Mutating a minibinder against the Spo0A C-terminal domain

The target is a sporulation initiation factor Spo0A C-terminal domain-containing protein from Lachnospiraceae.

Target sequence: MHKYQSYERELKKILIHMGITPNYRGYDYIVLAIQLSFENPARLQYVTKELYPVIGKKYRTDWRAVEHSIRVTILRSWESDPTRFEKFLGMRNKEKPSAGKFLAALYAYLLIEFEEEAI

Starting minibinder: QSNRAFTKLLQALVKLAKSTGSSPKDKKILRRLFKIINYLAEKADEEELESLYQKIADNPQTPETFERILREFAKDNGLDVDEYFREQ

Backbone model:
Amino acid sequence: MHKYQSYERELKKILIHMGITPNYRGYDYIVLAIQLSFENPARLQYVTKELYPVIGKKYRTDWRAVEHSIRVTILRSWESDPTRFEKFLGMRNKEKPSAGKFLAALYAYLLIEFEEEAI
Amino acid sequence: QSNRAFTKLLQALVKLAKSTGSSPKDKKILRRLFKIINYLAEKADEEELESLYQKIADNPQTPETFERILREFAKDNGLDVDEYFREQ
């Protein structure tokens, strides 16, 4: 419980530094997506079955709308400054990452940073 | 549309991180491996990444072995990991 709350502060700092701010619906979806991934990392392998539908249920929308909002949010961040994706996530490509790749990379980054409480 | 091999590689790294100490040196090594995986995932197709994951899974789960396998994969595909980090 405390471990997940600890990473949330860093997650929000990263998102803000990438130009992803709380006024975007995709911000809320990304935050919840990461919380759900810390609870069950297997969700990241099956985002359309195991991740987006859970978020959609909470926000009373369907999983395609959830994915779309995350994709739009990533696109906006990418168009603003693509170098931030390399800096924080090590993603060095000519195209913006897919929603699934972005979430998986963000989760892995945060877990590595907050692994000090591992058994 | 699938990121399954990439996600498997990242999950293998996360599992390695859980079995490795949390010192600043350990975290620095793990962050390096994370960046190498992301770099390779941009260059390799799904089938190549699945093969890479299998090599990782079939070998000792240590940071040194992960880095060796990742760097060998890069070399086999004409990628220069050291050049990638020099551009940072």
């Amino acid at each position: 419980m405390h471990k997940y709350q600890s990473y949330e502060r860093e997650l929000k700092k990263i998102l803000i530094h990438m130009g992803i701010t709380p006024n975007y619906r995709g911000y809320d979806y990304i935050v919840l997506a990461i919380q759900l991934s810390f609870e069950n990392p297997a969700r990241l392998q099956y985002v359309t079955k195991e991740l987006y539908p859970v978020i959609g249920k909470k926000y009373r929308t369907d999983w395609r709308a959830v994915e779309h909002s995350i994709r739009v949010t990533i696109l906006r961040s990418w168009e603003s400054d693509p170098t931030r994706f390399e800096k924080f996530l090590g993603m060095r490509n000519k195209e913006k990452p897919s929603a699934g790749k972005f979430l998986a990379a963000l989760y892995a980054y945060l877990l590595i940073e907050f692994e000090e409480e591992a058994i | 549309q699938s990121n399954r091999a990439f996600t498997k590689l990242l999950q293998a790294l996360v599992k390695l991180a859980k079995s490795t100490g949390s010192s600043p040196k350990d975290k620095k090594i793990l962050r390096r491996l994370f960046k190498i995986i992301n770099y390779l995932a941009e260059k390799a197709d799904e089938e190549e990444l699945e093969s890479l994951y299998q090599k990782i899974a079939d070998n000792p789960q240590t940071p040194e072995t992960f880095e060796r396998i990742l760097r060998e994969f890069a070399k086999d595909n004409g990628l220069d990991v050291d050049e990638y980090f020099r551009e940072q």

Every structure and binding outcome here comes from computation, and none has been measured.

1. The first step mutates the binder's Gln11 to Leu. On helix 1, the glutamine hydrogen-bonds to the target's Gln45 and the backbone of Pro41. Predicted binding is evaluated for this mutation, and it helps greatly. Leucine gives up the hydrogen bonds and packs against the target's Pro41, Gln45 and Tyr107, so nonpolar contact seems to be worth more here. This design becomes the reference, the best so far, on which further mutations are made.

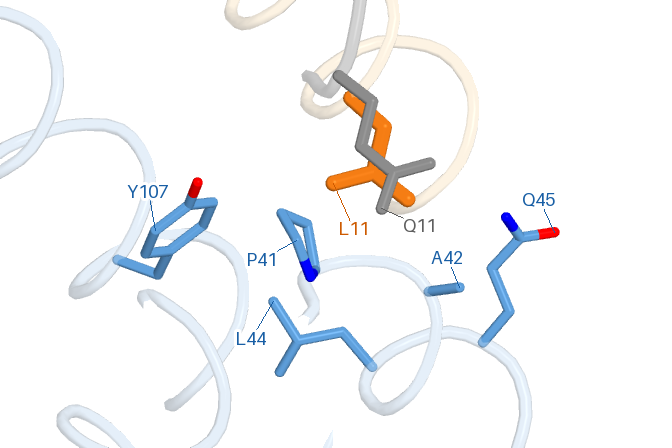
Gln11 to Leu beside the target's Pro41, Gln45 and Tyr107, with the old side chain gray, the new one orange and target residues blue. Each close-up shows one of several predicted models, with close polar atoms joined by dashes; the description keeps to bonds found in a majority of the models.

2. Next come Leu11 to Val and Arg31 to Phe. Leu11 holds its new contacts, while Arg31, on helix 2, forms a salt bridge with the target's Glu113. The predicted outcome is a large loss of binding. Phe31 lies against the target's Tyr109, Ile112 and Glu113, but Val11 only grazes Gln45. Valine may be too short, though the lost salt bridge could also contribute.

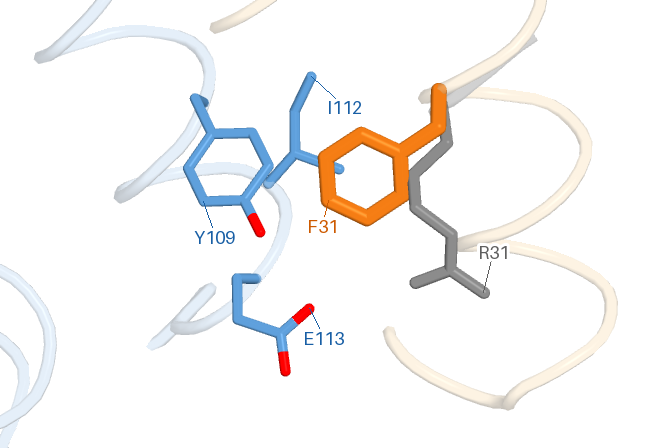
Arg31 to Phe near the target's Tyr109, Ile112 and Glu113.

3. Phe6, on helix 1, rests against the target's Lys101. If we introduce Phe6 to Leu, the prediction is looser binding. Leucine touches the same lysine, so the contacts alone don't explain the drop. A flat ring may cover the lysine's hydrocarbon stem better.

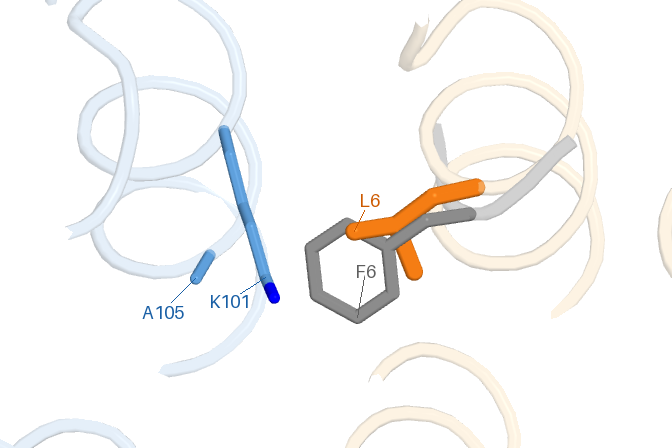
Phe6 to Leu with the target's Lys101 and Ala105.

4. This step pairs Thr7 to Val with Leu11 to Asn. Thr7 sits against the target's Leu44 and Gln45, adjoining the patch under Leu11. Introduced together, the mutations are a major setback for predicted binding. Val7 keeps threonine's partners, whereas Asn11 hardly reaches the target's Pro41, Gln45 and Tyr107. The small polar residue at 11 is the likelier cause.

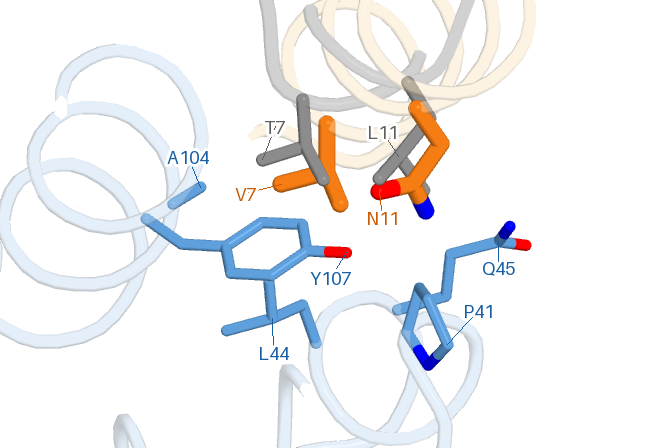
Thr7 to Val and Leu11 to Asn among the target's Pro41, Leu44, Gln45 and Tyr107.

5. Arg31 to Phe returns, now with Tyr39 to Gln. On helix 2, Arg31 pairs with the target's Glu113 and Tyr39 brushes its Arg92. Swapping these in is expected to leave an about equally good binder, and the reference stays. Phe31 again covers the target's Tyr109, Ile112 and Glu113, and Gln39 settles against Arg92. The new packing may offset the salt bridge, which points to Val11 as the trouble in step 2.

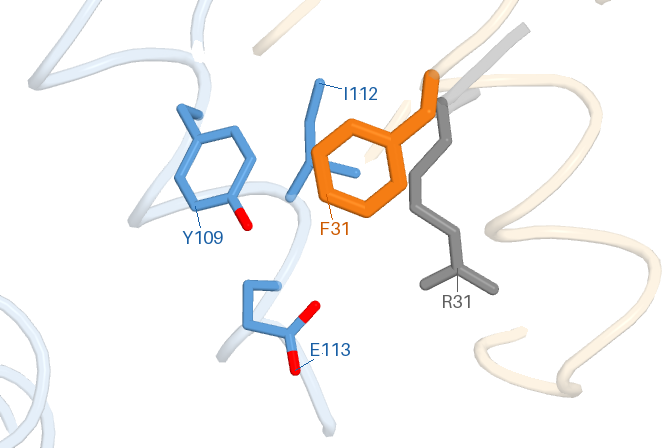
Arg31 to Phe alongside the target's Tyr109, Ile112 and Glu113.

6. The mutation here is Phe6 to Glu, replacing the ring that lies on the target's Lys101. Evaluated in the model, it hurts binding badly. Glutamate does form a salt bridge with Lys101, but the binder's Leu10 loses the target's Ala108, and its Asn38 loses Gly90. An ion pair appears to be a poor substitute for aromatic packing here.

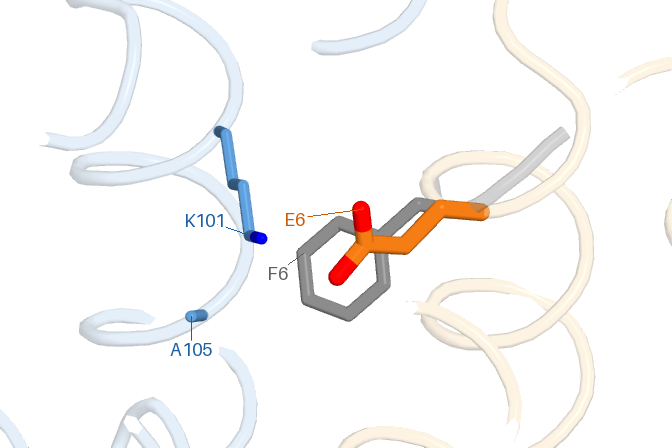
Phe6 to Glu with the target's Lys101 and Ala105.

7. Helix 2 receives Ala41 to Arg and Glu42 to Arg. The alanine just skims the target's Lys101, and the glutamate leans on its Arg92. The computed outcome is a steep loss of binding. Both arginines hydrogen-bond to the target's backbone, Arg41 at Leu89 and Arg42 at Met91 and Arg92. However, they bring positive charge next to the target's Lys101 and Arg92, and repulsion plausibly outweighs those bonds.

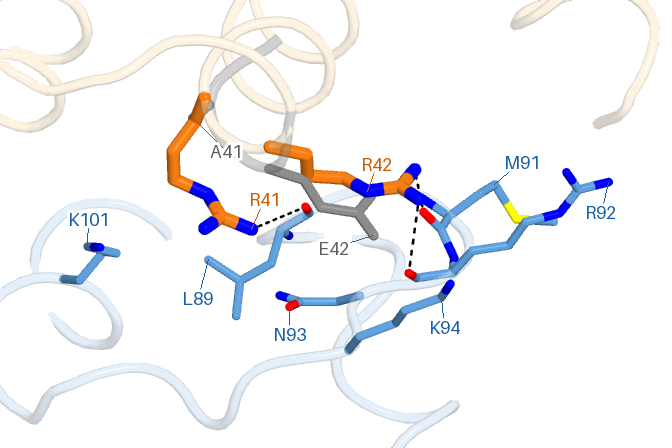
Ala41 to Arg and Glu42 to Arg near the target's Leu89, Met91, Arg92 and Lys101.

8. Thr7 touches the target's Leu44 and Gln45, and Leu10 its Ala104, Ala105 and Ala108. If we introduce Thr7 to Ile and Leu10 to Met, the model shows tighter binding. Ile7 keeps the old partners and extends to the target's Gly100 and Ala104, while Met10 retains only Ala108. The binder's Asn3 also regains a hydrogen bond to the target's Ser98. Isoleucine's added bulk is a plausible explanation, though neither mutation is tested alone. Both carry forward into the new reference.

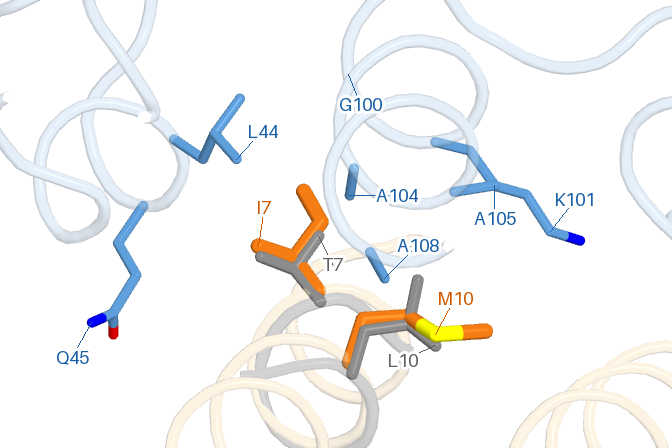
Thr7 to Ile and Leu10 to Met with the target's Leu44, Gln45, Gly100, Ala104 and Ala108.

9. This step combines Ala17 to Val and Phe34 to Leu. Ala17, on helix 1, lightly touches the target's Leu111, Ile112 and Glu115. Phe34, on helix 2, spans its Leu89, Ala105, Ala108, Tyr109 and Ile112. The pair is a setback for predicted binding. Val17 packs more closely on its neighbors, but Leu34 holds only Tyr109 and Ile112, and the binder's Phe6 and Ile7 lose contacts too. Leucine probably underfills the ring's space.

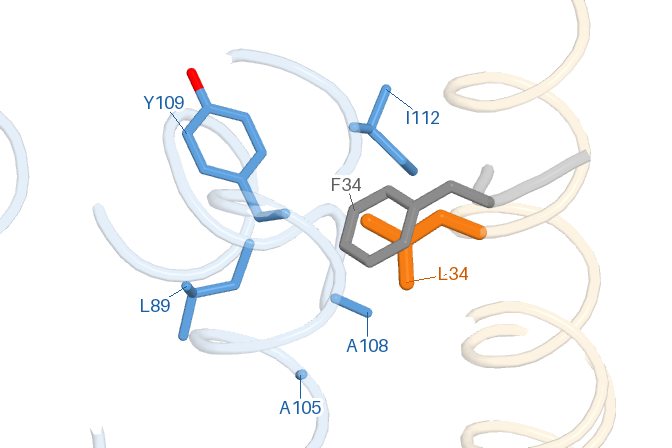
Phe34 to Leu among the target's Leu89, Ala105, Ala108, Tyr109 and Ile112.

10. Now the mutations are Asn3 to Trp and Arg31 to Val. Asn3, in the binder's opening loop, bonds to the target's Ser98 and touches Lys101, while Arg31 pairs with Glu113. Swapping them in leaves a much weaker predicted binder. Trp3 stays on Lys101 without the hydrogen bond, and Val31 scarcely meets the target's Ile112 and Glu113. Each loses a polar interaction with little in return, so either could be responsible.

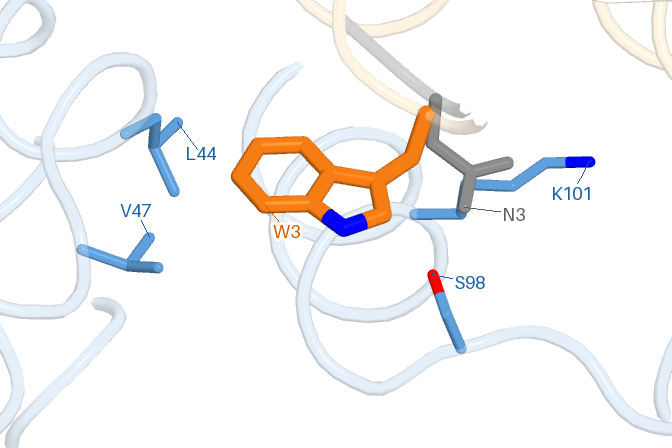
Asn3 to Trp near the target's Ser98 and Lys101.

11. Arg31 to Lys is tried with Asn38 to Asp. Arg31 bridges to the target's Glu113, and Asn38, further along helix 2, rests on its loop residue Gly90. When binding is computed, the pair hurts it. Lys31 preserves the salt bridge. Asp38 shifts to the target's Met91 and bonds to the backbone of Arg92, while the binder's Phe34 loses the target's Leu89. That rearrangement may be the cost, but the two mutations can't be separated.

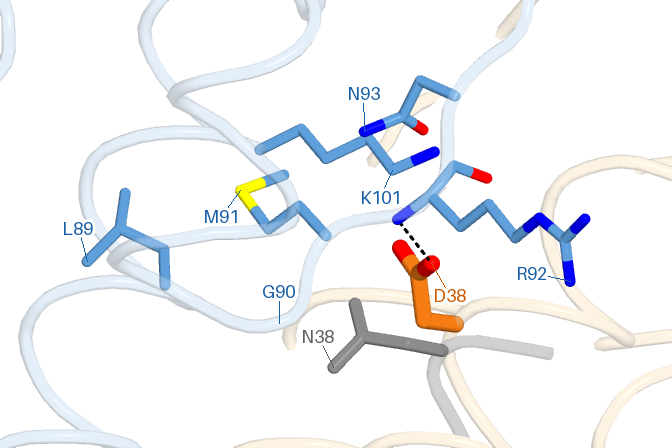
Asn38 to Asp by the target's Leu89, Gly90, Met91 and Arg92.

12. This step makes Ile7 to Leu and Leu11 to Gln. Ile7 covers the target's Leu44, Gln45, Gly100 and Ala104, and Leu11 its Pro41, Gln45 and Tyr107. The modelled outcome is a large loss of binding. Gln11 misses Tyr107, and Leu7 makes only glancing contact with Leu44, Gly100 and Ala104. Undoing step 1 probably accounts for much of this, and leucine's different branching may also fit position 7 less well.

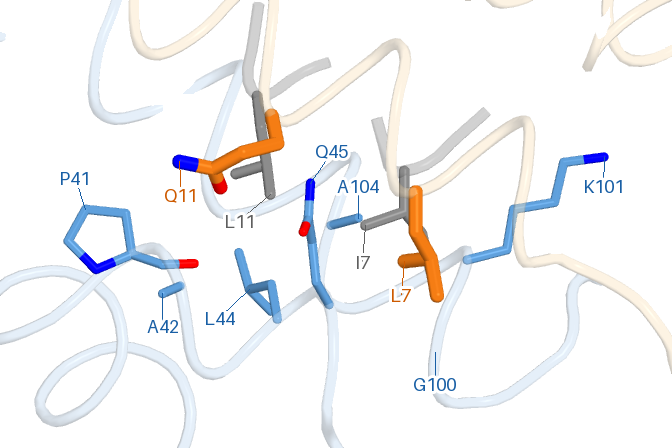
Ile7 to Leu and Leu11 to Gln with the target's Pro41, Leu44, Gln45, Gly100 and Ala104.

13. Asn3 bonds to the target's Ser98, and Leu11 sits on its Pro41, Gln45 and Tyr107. If we introduce Asn3 to Tyr and Leu11 to Gln, we see far looser predicted binding. Tyr3 touches the target's Lys101 but drops the Ser98 bond. Gln11 recovers its original hydrogen bonds to Pro41 and Gln45, yet leaves Tyr107. As in step 1, these bonds seem not to match leucine's packing, though Tyr3 may share the blame.

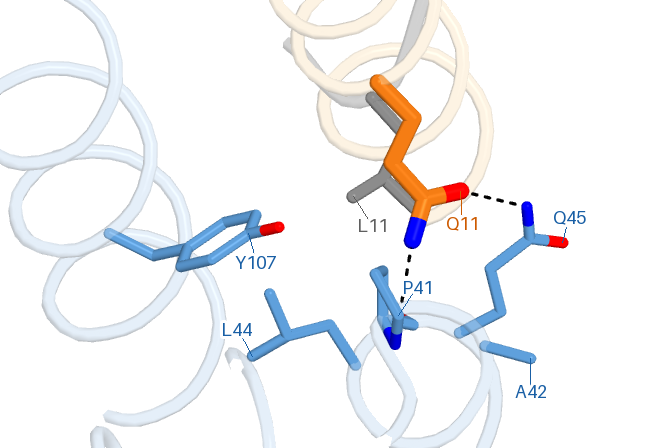
Leu11 to Gln beside the target's Pro41, Gln45 and Tyr107.

14. Helix 1 takes Phe6 to Tyr and Val14 to Thr. In the reference, Phe6 touches the target's Lys101 and Ala105, and Val14 its Tyr107, Ala108 and Leu111. Together they are a neutral change for predicted binding, and neither is kept. Tyr6 stays on Lys101 and trades Ala105 for the target's Met91, while Thr14 keeps valine's partners. Both largely preserve the old shape, which may explain the tolerance.

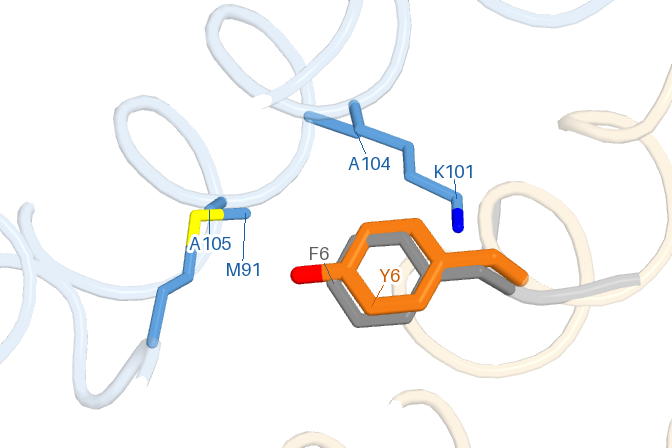
Phe6 to Tyr with the target's Met91, Lys101 and Ala105.

15. Phe6 to Tyr now comes with Met10 to Leu. Phe6 lies on the target's Lys101 and Ala105, and Met10 on its Ala108. Swapping in both leaves a binder predicted to be about as good, so the reference holds. Tyr6 keeps Lys101, and Leu10 again reaches the target's Ala104, Ala105 and Ala108. Methionine looks dispensable, which hints that Ile7 drove the gain in step 8.

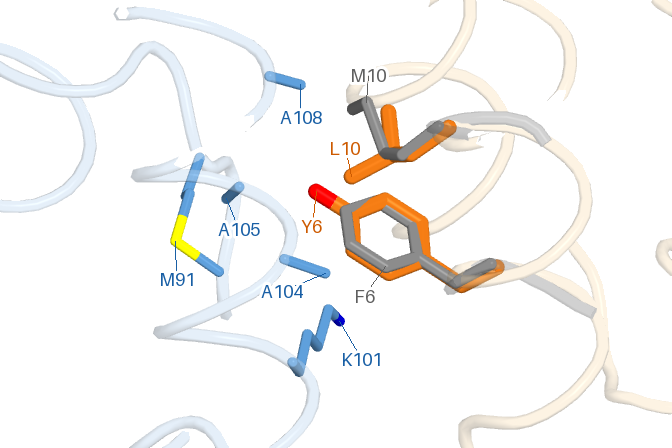
Phe6 to Tyr and Met10 to Leu with the target's Lys101, Ala104, Ala105 and Ala108.

16. The next pair is Ser22 to Trp and Phe34 to Met. Ser22, in a binder loop, touches the target's Glu116, while Phe34 fills its broad nonpolar patch. The evaluation predicts that this hurts binding. Trp22 lies on the target's Glu115, and Met34 keeps Ala105, Ala108 and Tyr109 but loses Leu89 and Ile112. A flexible chain may not replace the ring's breadth, although the tryptophan's part is unknown.

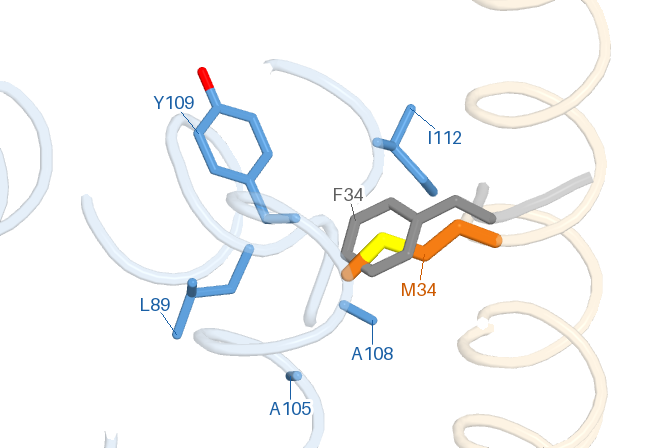
Phe34 to Met among the target's Leu89, Ala105, Ala108, Tyr109 and Ile112.

17. Asn3 to Glu changes the loop residue that bonds to the target's Ser98 and touches Lys101. The predicted outcome is no real change in binding, and the asparagine stays. Glu3 keeps both interactions and adds contact with the target's Gly100. A longer, charged side chain seems acceptable when the hydrogen bond survives.

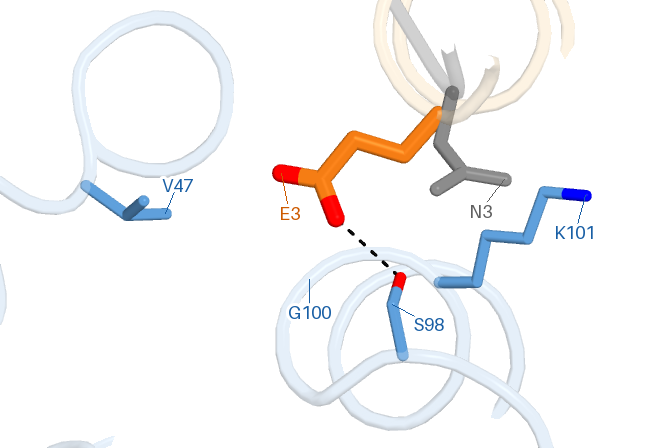
Asn3 to Glu near the target's Ser98, Gly100 and Lys101.

18. Phe34 reaches across the target's Leu89, Ala105, Ala108, Tyr109 and Ile112. If we introduce Phe34 to Leu alone, the model gives looser binding. Leucine holds only Tyr109, and the binder's Phe6, Ile7 and Met10 lose the target's Ala105, Ala104 and Ala108, respectively. This mutation is enough to account for step 9, and suggests that the ring also helps seat helix 1.

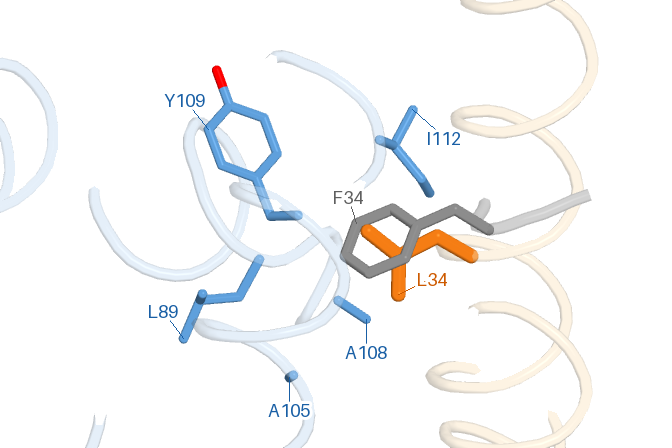
Phe34 to Leu with the target's Leu89, Ala105, Ala108, Tyr109 and Ile112.

19. Asn3 to Asp puts a charge on the residue that meets the target's Ser98 and Lys101. Introduced into this binder, it is neutral for predicted binding and is not kept. Asp3 retains the hydrogen bond and the lysine contact. As with glutamate, the negative charge brings no evident benefit.

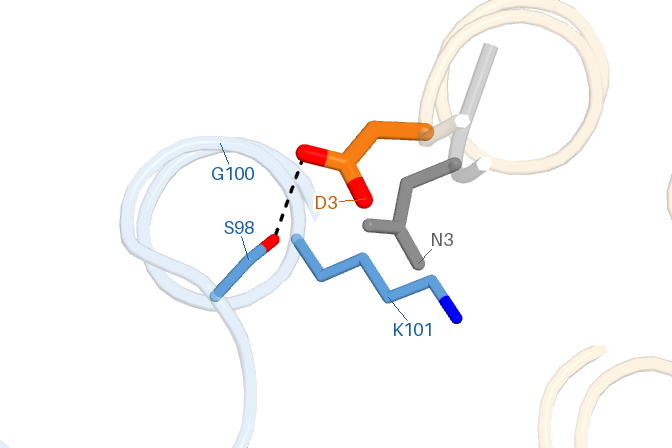
Asn3 to Asp near the target's Ser98, Gly100 and Lys101.

The best design overall is the reference from step 8, carrying Thr7 to Ile, Leu10 to Met and Gln11 to Leu. It has a confidently modelled interface and is predicted to bind far better than the start.

Final sequence: QSNRAFIKLMLALVKLAKSTGSSPKDKKILRRLFKIINYLAEKADEEELESLYQKIADNPQTPETFERILREFAKDNGLDVDEYFREQ

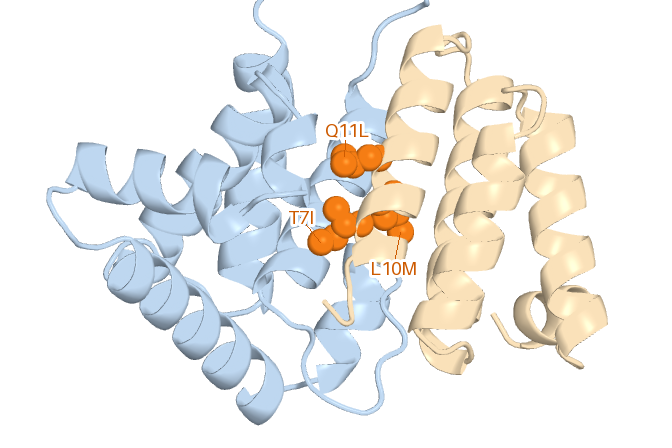
The final complex, with the target pale blue, the binder pale orange and the side chains that differ from the start as orange spheres.

For this target, the predictions favor well-fitted nonpolar side chains on the binder's first two helices. Leucine at 11, against the target's Pro41, Gln45 and Tyr107, gives the clearest gain, and every design with valine, asparagine or glutamine there fares much worse. Isoleucine appears to suit position 7, reaching from the target's Leu44 to Ala104. Position 34 favors phenylalanine across the patch from the target's Leu89 to Ile112. Position 6 favors a ring, phenylalanine or tyrosine, on the target's Lys101.

Other positions look more forgiving. Leucine or methionine serves at 10, and valine or threonine at 14. Position 3 accepts asparagine, aspartate or glutamate, all bonded to the target's Ser98. At 31, arginine's salt bridge to the target's Glu113 seems replaceable by phenylalanine's packing.

The predictions argue against shrinking the side chains at 6, 11 and 34, or trading packing for polar bonds at 6 and 11. Less certainly, since they were only tried in pairs, they disfavor large rings at 3 and arginines at 41 and 42, beside the target's positively charged Lys101 and Arg92.